A phenylalanine on a loop of the target, a DUF2815 domain-containing protein, offered its ring to the binder, a 123-residue nanobody. The structures and binding outcomes described here were all computed, and none was measured.

Target sequence: MKIKLKDVRLAFPQLFEAKSVNGGAEAFSASFIMGPNHPSIAEVNAAIEQVAKDKWGAKSADILKGLRAQDRVCLHNGDTKTQYEGFEGNFFVSTSSKIRPLVADKDGSALSPSDGKPYSGCYVYATIELWAQDNSFGKRVNAEVKTVQFFRDGDAFTGGSRPADPDDIEDLTAGADAGALA

Starting nanobody: QVQLVESGGGLVQAGGSLRLSCAASGFTDIILEEGWYRQAPGKEREFVAAIDVFGGTTYYADSVKGRFTISRDNAKNTVYLQMNSLKPEDTAVYYCAVNVETGRGTPTSEVYWGQGTQVTVSS

This is the structural model for those sequences.
């Protein structure tokens, strides 16, 4: 099911070239951050519910309750990612794709890496496709990024982690790379 | 071609530890999750642990929580299962598994399995 996210904040984009994330297969990826009152949150939740209903029928509401509790839907609470700028107090959608998404400027013209946008921290429109997984690893509702369109500037995110104190040892069970957080 | 190469199985005394490894290679599809399953003789294959590749979120069966830890080496495409405080009931063939996103148009999923490695815990 395809939906459009409007005026959402881009985080950790890998949109022009596929890259290995956490040593896995190469992928295109992006996260889309939304403030708690952002209207796209309701649209994402409605799409999750529809995809789950199409896949699991009458049991979908009970299944989704469990999936949300286990962080197995594509809409996530940003309070689980407070080590990264822009996540605390917000929600985000994690996305990936094996196919390069279409990347455009505000006027619809194509962008390339040399254009310097979209960048981490800017605001975009995005088309995503939600889909249901049901296999030996269990059930999930995932999102594929299809298009990203630059909309307006924002304060750029600087890197993706705080500058390391040499004495800091991080627990990386939540991942150090924020690309397409699930 | 897709390959999953498991190692680290063997015989250990109760209370001991083992570390299983699974090296993944040849994947041209997005890996969403990696995990471990086990099958004891005469029983069905059961879930042990999994990790989300992108988010790093870990999942454990209740029978192994607090004793087993799943982790991933991003540079080597390798997933590990650290098994501590092993019990005789942990005796099984342990299978590495990988869940990928695949398909044209609307995405689908596919699971690949390793050949398994024997873990035997003696009392």
């Amino acid at each position: 099911m395809k939906i459009k996210l409007k005026d959402v904040r881009l985080a950790f984009p890998q949109l022009f070239e596929a890259k290995s994330v956490n040593g896995g297969a190469e992928a295109f990826s992006a996260s889309f951050i939304m403030g708690p009152n952002h209207p796209s949150i309701a649209e994402v939740n409605a799409a999750i519910e529809q995809v789950a209903k199409d896949k699991w029928g009458a049991k979908s509401a009970d299944i989704l309750k469990g999936l949300r509790a286990q962080d197995r839907v594509c809409l996530h609470n940003g309070d689980t990612k407070t080590q990264y700028e822009g996540f605390e107090g917000n929600f985000f959608v994690s996305t990936s794709s094996k196919i390069r998404p279409l990347v455009a400027d505000k006027d619809g013209s194509a962008l390339s890496p040399s254009d310097g946008k979209p960048y981490s921290g800017c605001y975009v429109y995005a088309t995503i496709e939600l889909w249901a997984q049901d296999n030996s690893f269990g059930k999930r509702v995932n999102a594929e990024v299809k298009t990203v369109q630059f909309f307006r500037d924002g304060d750029a995110f600087t890197g993706g982690s705080r500058p390391a104190d040499p004495d800091d040892i991080e627990d990386l069970t939540a991942g150090a790379d924020a690309g397409a957080l699930a | 071609q897709v390959q999953l190469v498991e190692s680290g199985g063997g015989l250990v005394q109760a209370g001991g530890s083992l570390r299983l490894s699974c090296a993944a290679s040849g994947f041209t599809d997005i890996i969403l999750e990696e995990g471990w399953y086990r099958q004891a003789p005469g029983k069905e294959r059961e879930f042990v642990a999994a990790i989300d590749v992108f988010g790093g979120t870990t999942y454990y069966a209740d029978s192994v929580k607090g004793r087993f830890t799943i982790s991933r080496d991003n540079a080597k495409n390798t997933v590990y299962l650290q098994m501590n405080s092993l019990k005789p009931e942990d005796t099984a063939v342990y299978y590495c598994a990988v869940n990928v996103e695949t398909g044209r148009g609307t995405p689908t999923s596919e699971v690949y399995w390793g050949q398994g490695t024997q873990v035997t815990v003696s009392s």

Numbering ran sequentially along each chain, without an antibody scheme. The phenylalanine, target F137, was surrounded by binder E33, Y37, A50, A97, N99 and V111. On a nearby strand, target W131 met binder L32, E101, P107 and S109. Binder D29, E33 and D52 formed salt bridges with the target's basic residues, and CDR2 lay against the loop beginning at target V21. Each candidate carried mutations in the binder and was compared with the baseline, the best design up to that point.

The I31M variant was scored against the starting design, and its predicted binding was far worse. In CDR1, I31 had only grazed target A25, yet with methionine the complex could not be placed reliably. So faint a contact did not explain the loss, though the branched isoleucine may have helped shape the loop.

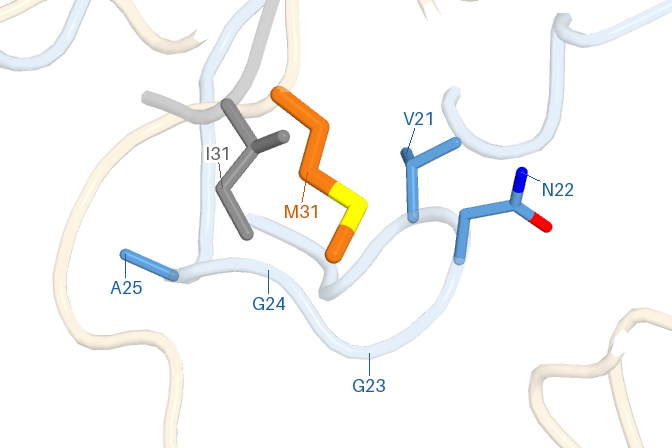
I31M beside target V21 through A25, with the old side chain gray, the new one orange and target residues blue. Each close-up shows one of several predicted models, with close polar atoms joined by dashes; the text goes by what most predictions agree on, which may be fewer bonds.

The predicted change in binding for N99Q was a large decrease. In CDR3, N99 had hydrogen-bonded to target Q133 and N135 while resting against F137, and the variant gave no trustworthy arrangement. Glutamine keeps the amide but carries it one carbon farther out, which was probably too far for this spot.

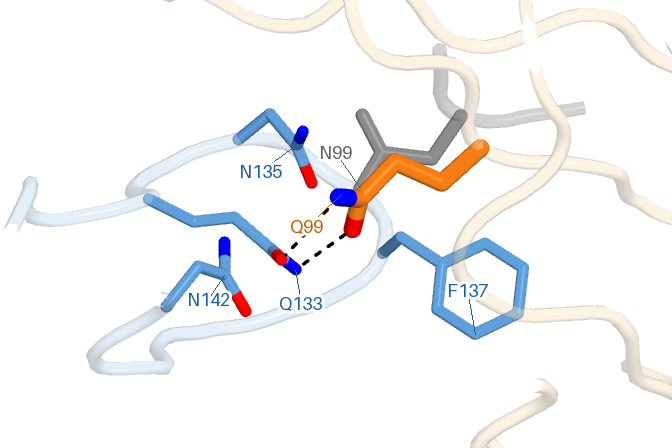
N99Q with target Q133, N135, F137 and N142.

Given Y59R, modelled binding rose, and this became the baseline. The CDR2 tyrosine had touched target Q70 and R72 and hydrogen-bonded to the Q70 backbone. Arginine stayed against target R72, despite their like charges, and bonded to the backbone of F137 instead. That new hold on the phenylalanine loop may have outweighed the repulsion. Binder D29 and I31 also gained contacts with target A25 and G24, respectively, while a few others lapsed, including binder Y37 with F137.

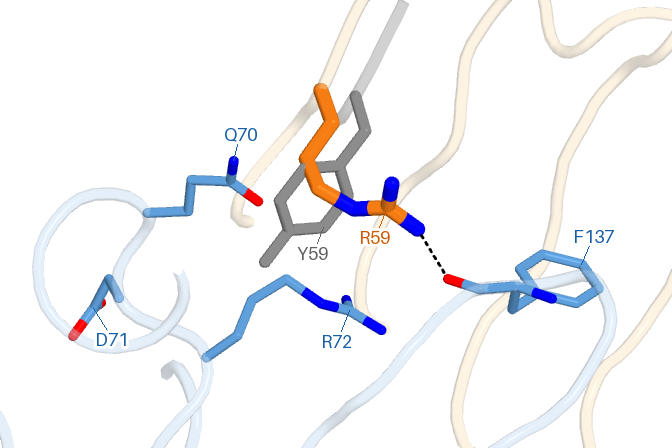
Y59R with target Q70, D71, R72 and F137.

P107I was judged worse than the baseline in predicted binding. Isoleucine at this CDR3 position kept proline's contacts with target W131 and E144 and reached E129 as well, but neighboring binder T106 lost its hydrogen bond to E129. The proline ring may have been holding the loop in a useful shape.

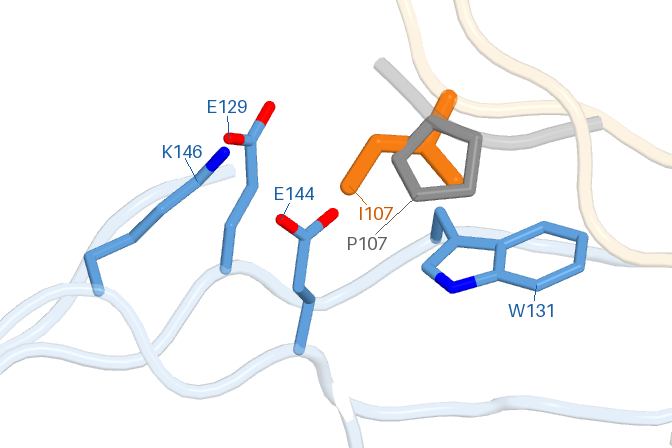
P107I with target E129, W131, E144 and K146.

For L32A+G55L, the computed binding showed essentially no change, and neither mutation was kept. Shortening L32 in CDR1 gave up its contact with target W131 and left only a brush with R140. In CDR2, where glycine had just skimmed target K81, leucine reached H76. A loss at one position could have offset a gain at the other, but the pair could not establish that.

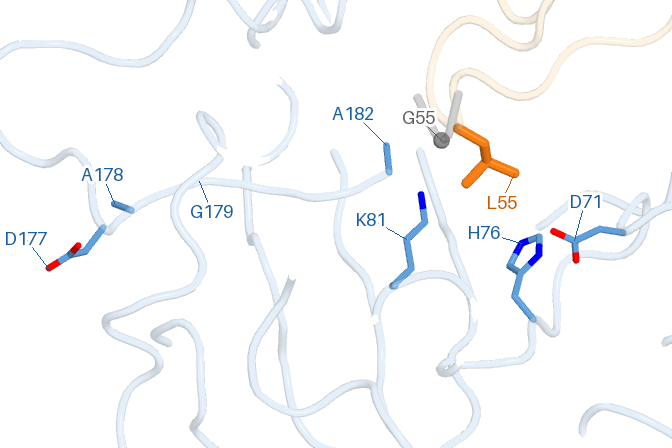
G55L with nearby target residues, including D71, H76 and K81.

With A50G, predicted binding dropped steeply. The methyl group of this CDR2 alanine had sat against target F137, whereas glycine made no consistent contact. The nanobody shifted on the target, and the bond from binder T106 to E129 went too. Small as it was, the methyl seemed to form part of the ring's seat, and glycine may also have loosened the local backbone.

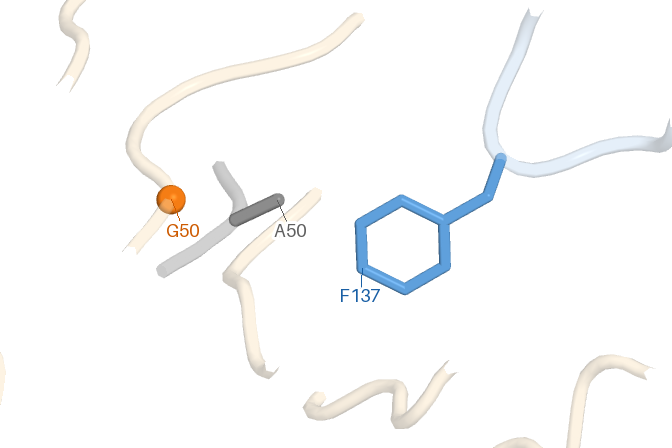
A50G with target F137.

When D29L was scored, its modelled binding came out worse. Leucine preserved this CDR1 position's backbone hydrogen bond to target A25 but could not replace the aspartate's salt bridge with K98. Binder G103 picked up a backbone bond to that lysine, apparently a poor substitute for an opposite charge.

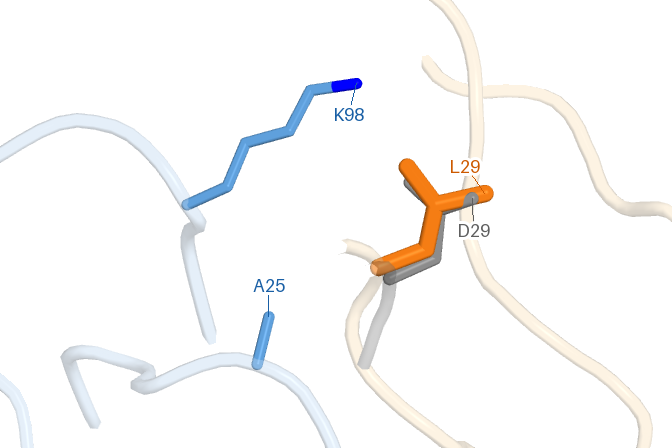
D29L with target A25 and K98.

The computed effect of G55E was an increase in binding, and it joined Y59R in the baseline. Where glycine had hardly reached target K81, glutamate formed a salt bridge with it and a hydrogen bond to S94, and the nanobody adjusted its position. A carboxylate on a long side chain suited this basic, polar patch, offering interactions that the earlier leucine could not make.

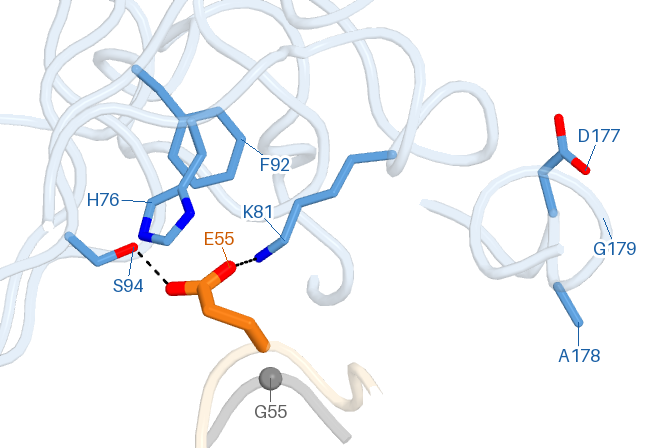
G55E with surrounding target residues, including H76, K81, F92 and S94.

Under V98G, expected binding fell. Both valine and glycine at this CDR3 position were only marginally in touch with target F137, so the direct contact explained little. Binder T106 lost its bond to E129, and binder R72 stopped leaning on target N22. I suspected that valine had been supporting the base of the loop.

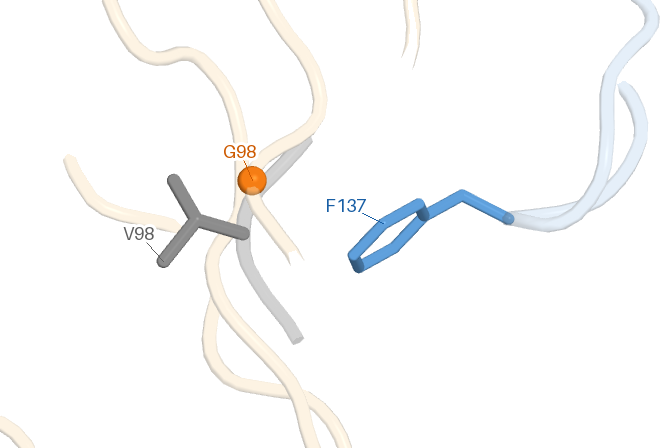
V98G with target F137.

The V111E candidate was rated below the baseline for predicted binding. Late in CDR3, valine had lain against target N135 and F137. Glutamate left both for S136, hydrogen-bonding to its side chain and backbone. Those bonds apparently did not repay the loss of nonpolar cover on the ring.

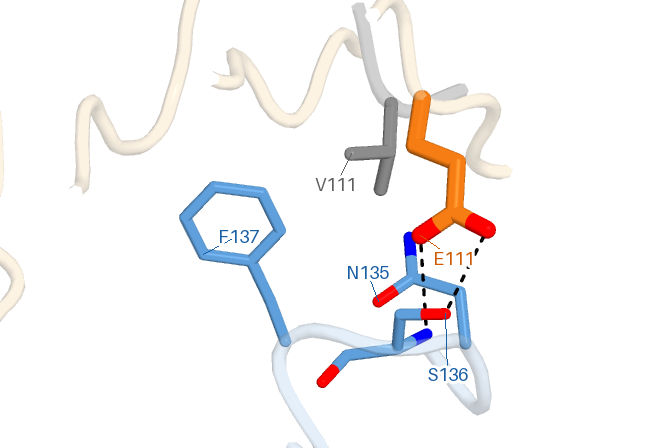
V111E with target N135, S136 and F137.

For L32I+G35L, the prediction was a large decrease in binding. Of these CDR1 residues, L32 had rested on target W131 and G35 had lain at the fringe of F137. No dependable complex emerged for the variant. Leucine may have crowded the space glycine left near the ring, or isoleucine's branching may have fitted badly, and the two possibilities could not be separated.

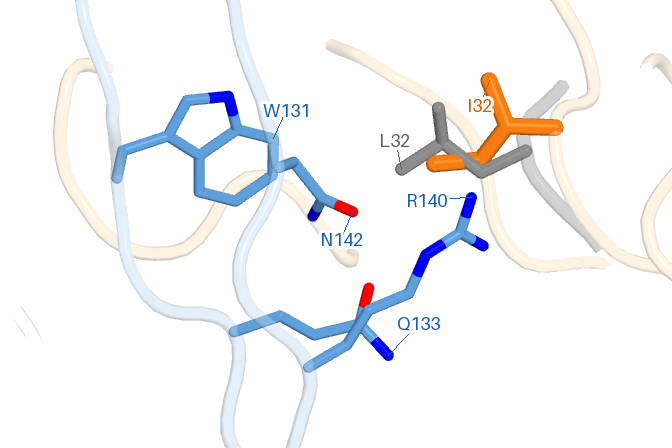
L32I, laid onto the baseline's pose, with target W131, Q133, R140 and N142.

Given D29S+S109Y, modelled binding fell sharply, and again the placement was too uncertain to read. Serine removed the charge that had paired D29 with target K98. In CDR3, tyrosine put a bulky ring where S109 had tucked against target W131 and hydrogen-bonded to N135. Either could have hurt, and the earlier D29L result suggested that the missing charge contributed.

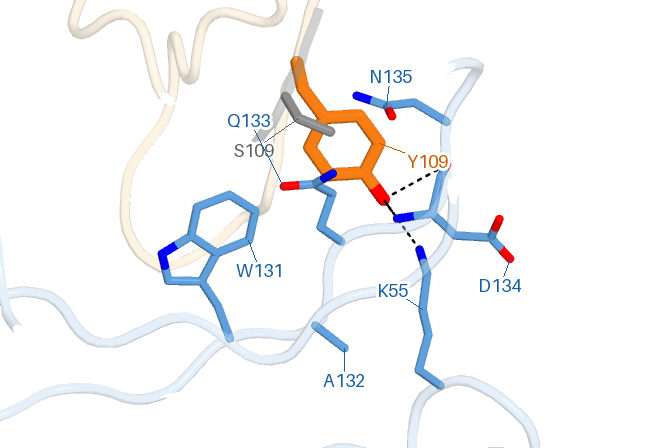
S109Y with target K55 and W131 through N135.

F27L+S109R was judged far worse than the baseline in computed binding. In CDR1, leucine kept the contact F27 had made with target G24 but lost the backbone bond to A25. R109 found no lasting partner in place of the serine's W131 and N135. The nanobody moved, and binder R59 let go of the F137 backbone, although binder R104 gained a salt bridge with E129. Both large replacements for S109 had come with a second mutation, so its need for a small residue remained an inference.

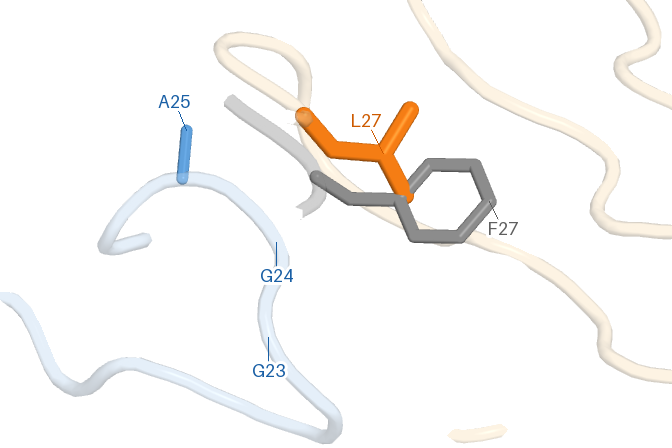
F27L with target G23, G24 and A25.

T28S made no appreciable difference to predicted binding and was not carried forward. This CDR1 threonine had sat at the edge of target A25 and K98, and serine made a backbone hydrogen bond to K98. The threonine's extra methyl seemed to matter little at the rim of the interface.

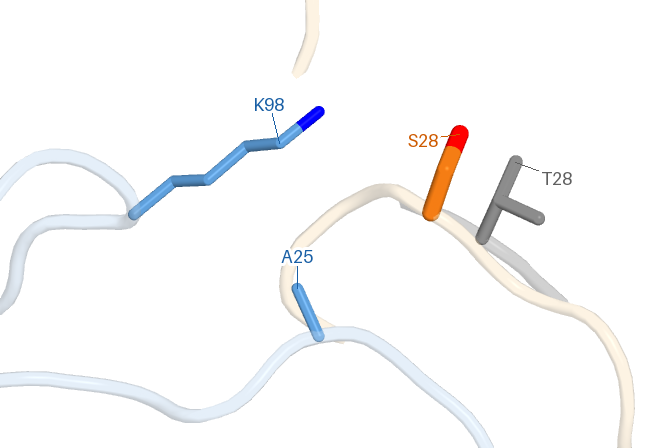
T28S with target A25 and K98.

With F54I+E101Q, expected binding rose, and both mutations entered the baseline. By then F54 in CDR2 had no consistent target contact, whereas isoleucine settled against V21. In CDR3, E101 had hydrogen-bonded to target S96 and touched W131, but it lay close to the like charge of E144. Glutamine gave up the S96 bond, stayed on W131 and hydrogen-bonded to E144, while binder I30 regained contact with S96. Better nonpolar fit and relief of repulsion were both plausible, and neither mutation was tried alone.

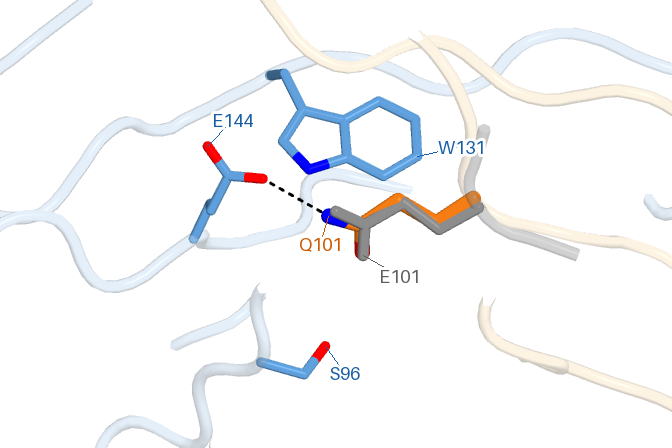
E101Q with target S96, W131 and E144.

The R59N+N99A variant was scored next, and its predicted binding was worse. The shorter N59 held neither target R72 nor the F137 backbone. A99 still touched F137 but had no amide for Q133 and N135. Binder D52 gained a salt bridge with target R72, but binder L32, I54 and E55 lost their holds on W131, V21 and K81, respectively. With polar anchors removed at both positions, the decline could not be assigned to either.

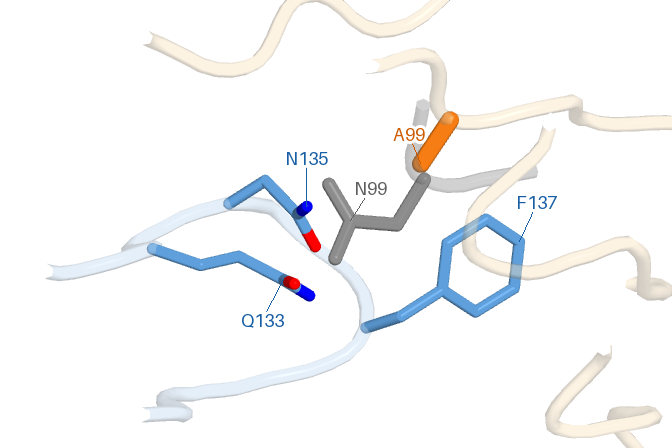
N99A with target Q133, N135 and F137.

The modelled change for L32G was a large decrease in binding. Glycine lost leucine's contact with target W131, and the bonds from binder Q101 to E144 and T106 to E129 also disappeared. Alanine had been tolerated here alongside G55L, so the missing tryptophan contact might not have been the whole cause. Glycine may have made CDR1 too flexible, or G55L may have masked a cost of alanine.

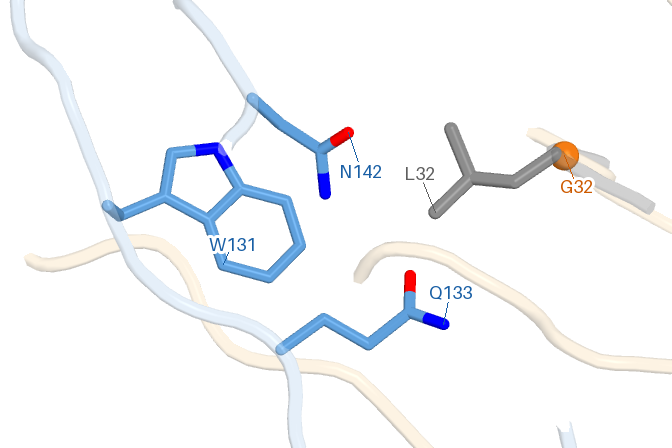
L32G with target W131, Q133 and N142.

Given V111R, predicted binding dropped a long way. Valine had fitted against target N135 and F137, and with arginine no credible complex was obtained. Since either charge had now fared worse here, the position probably called for a compact, nonpolar side chain.

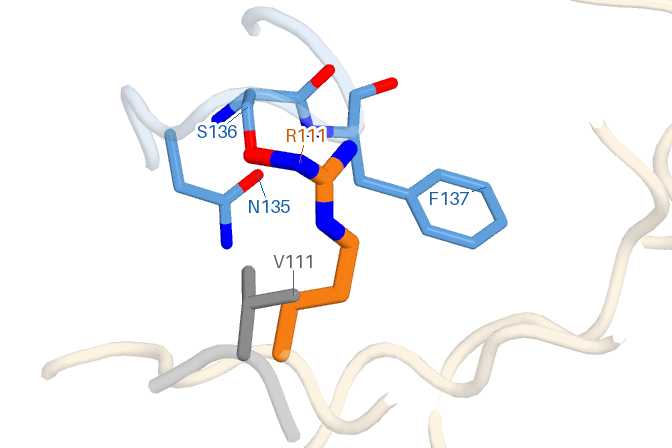
V111R with target N135, S136 and F137.

The best design overall carried F54I+G55E+Y59R+E101Q. Its predicted binding was far better than that of the starting nanobody, and its interface was modelled with confidence.

Final nanobody: QVQLVESGGGLVQAGGSLRLSCAASGFTDIILEEGWYRQAPGKEREFVAAIDVIEGTTRYADSVKGRFTISRDNAKNTVYLQMNSLKPEDTAVYYCAVNVQTGRGTPTSEVYWGQGTQVTVSS

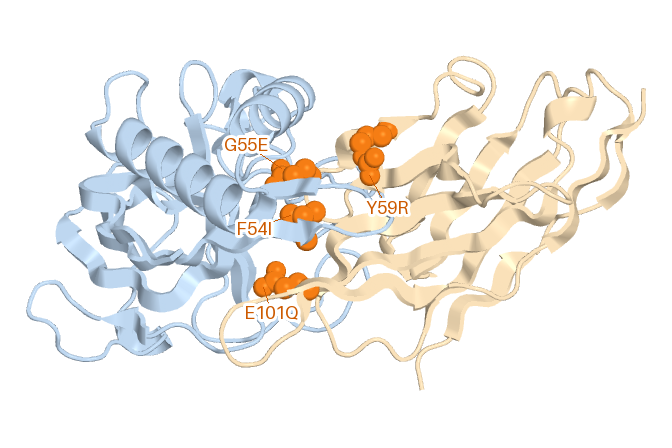
The final complex, with the target pale blue, the binder pale orange and the side chains that differ from the start shown as orange spheres.

For this target, the predictions favored a close-fitting seat for F137, with alanine at binder position 50, valine at 111 and asparagine at 99, whose amide also reached Q133 and N135. Arginine at 59 held the backbone of the same loop. Binder E33, Y37 and A97 completed the seat but were never varied. Around target W131, the favored set was leucine at 32, proline at 107 and, less certainly, a small serine at 109.

Acidic side chains were favored opposite the target's lysines, at 29 for K98 and at 55 for K81, while the untested E33 and D52 paired with its arginines. Neutral glutamine at 101 beside target E144 and isoleucine at 54 against V21 were favored as a pair. The changes to avoid, by these predictions, were a charge at 111, a longer amide at 99, loss of the acid at 29, methionine at 31, and glycine at 32, 50 or 98.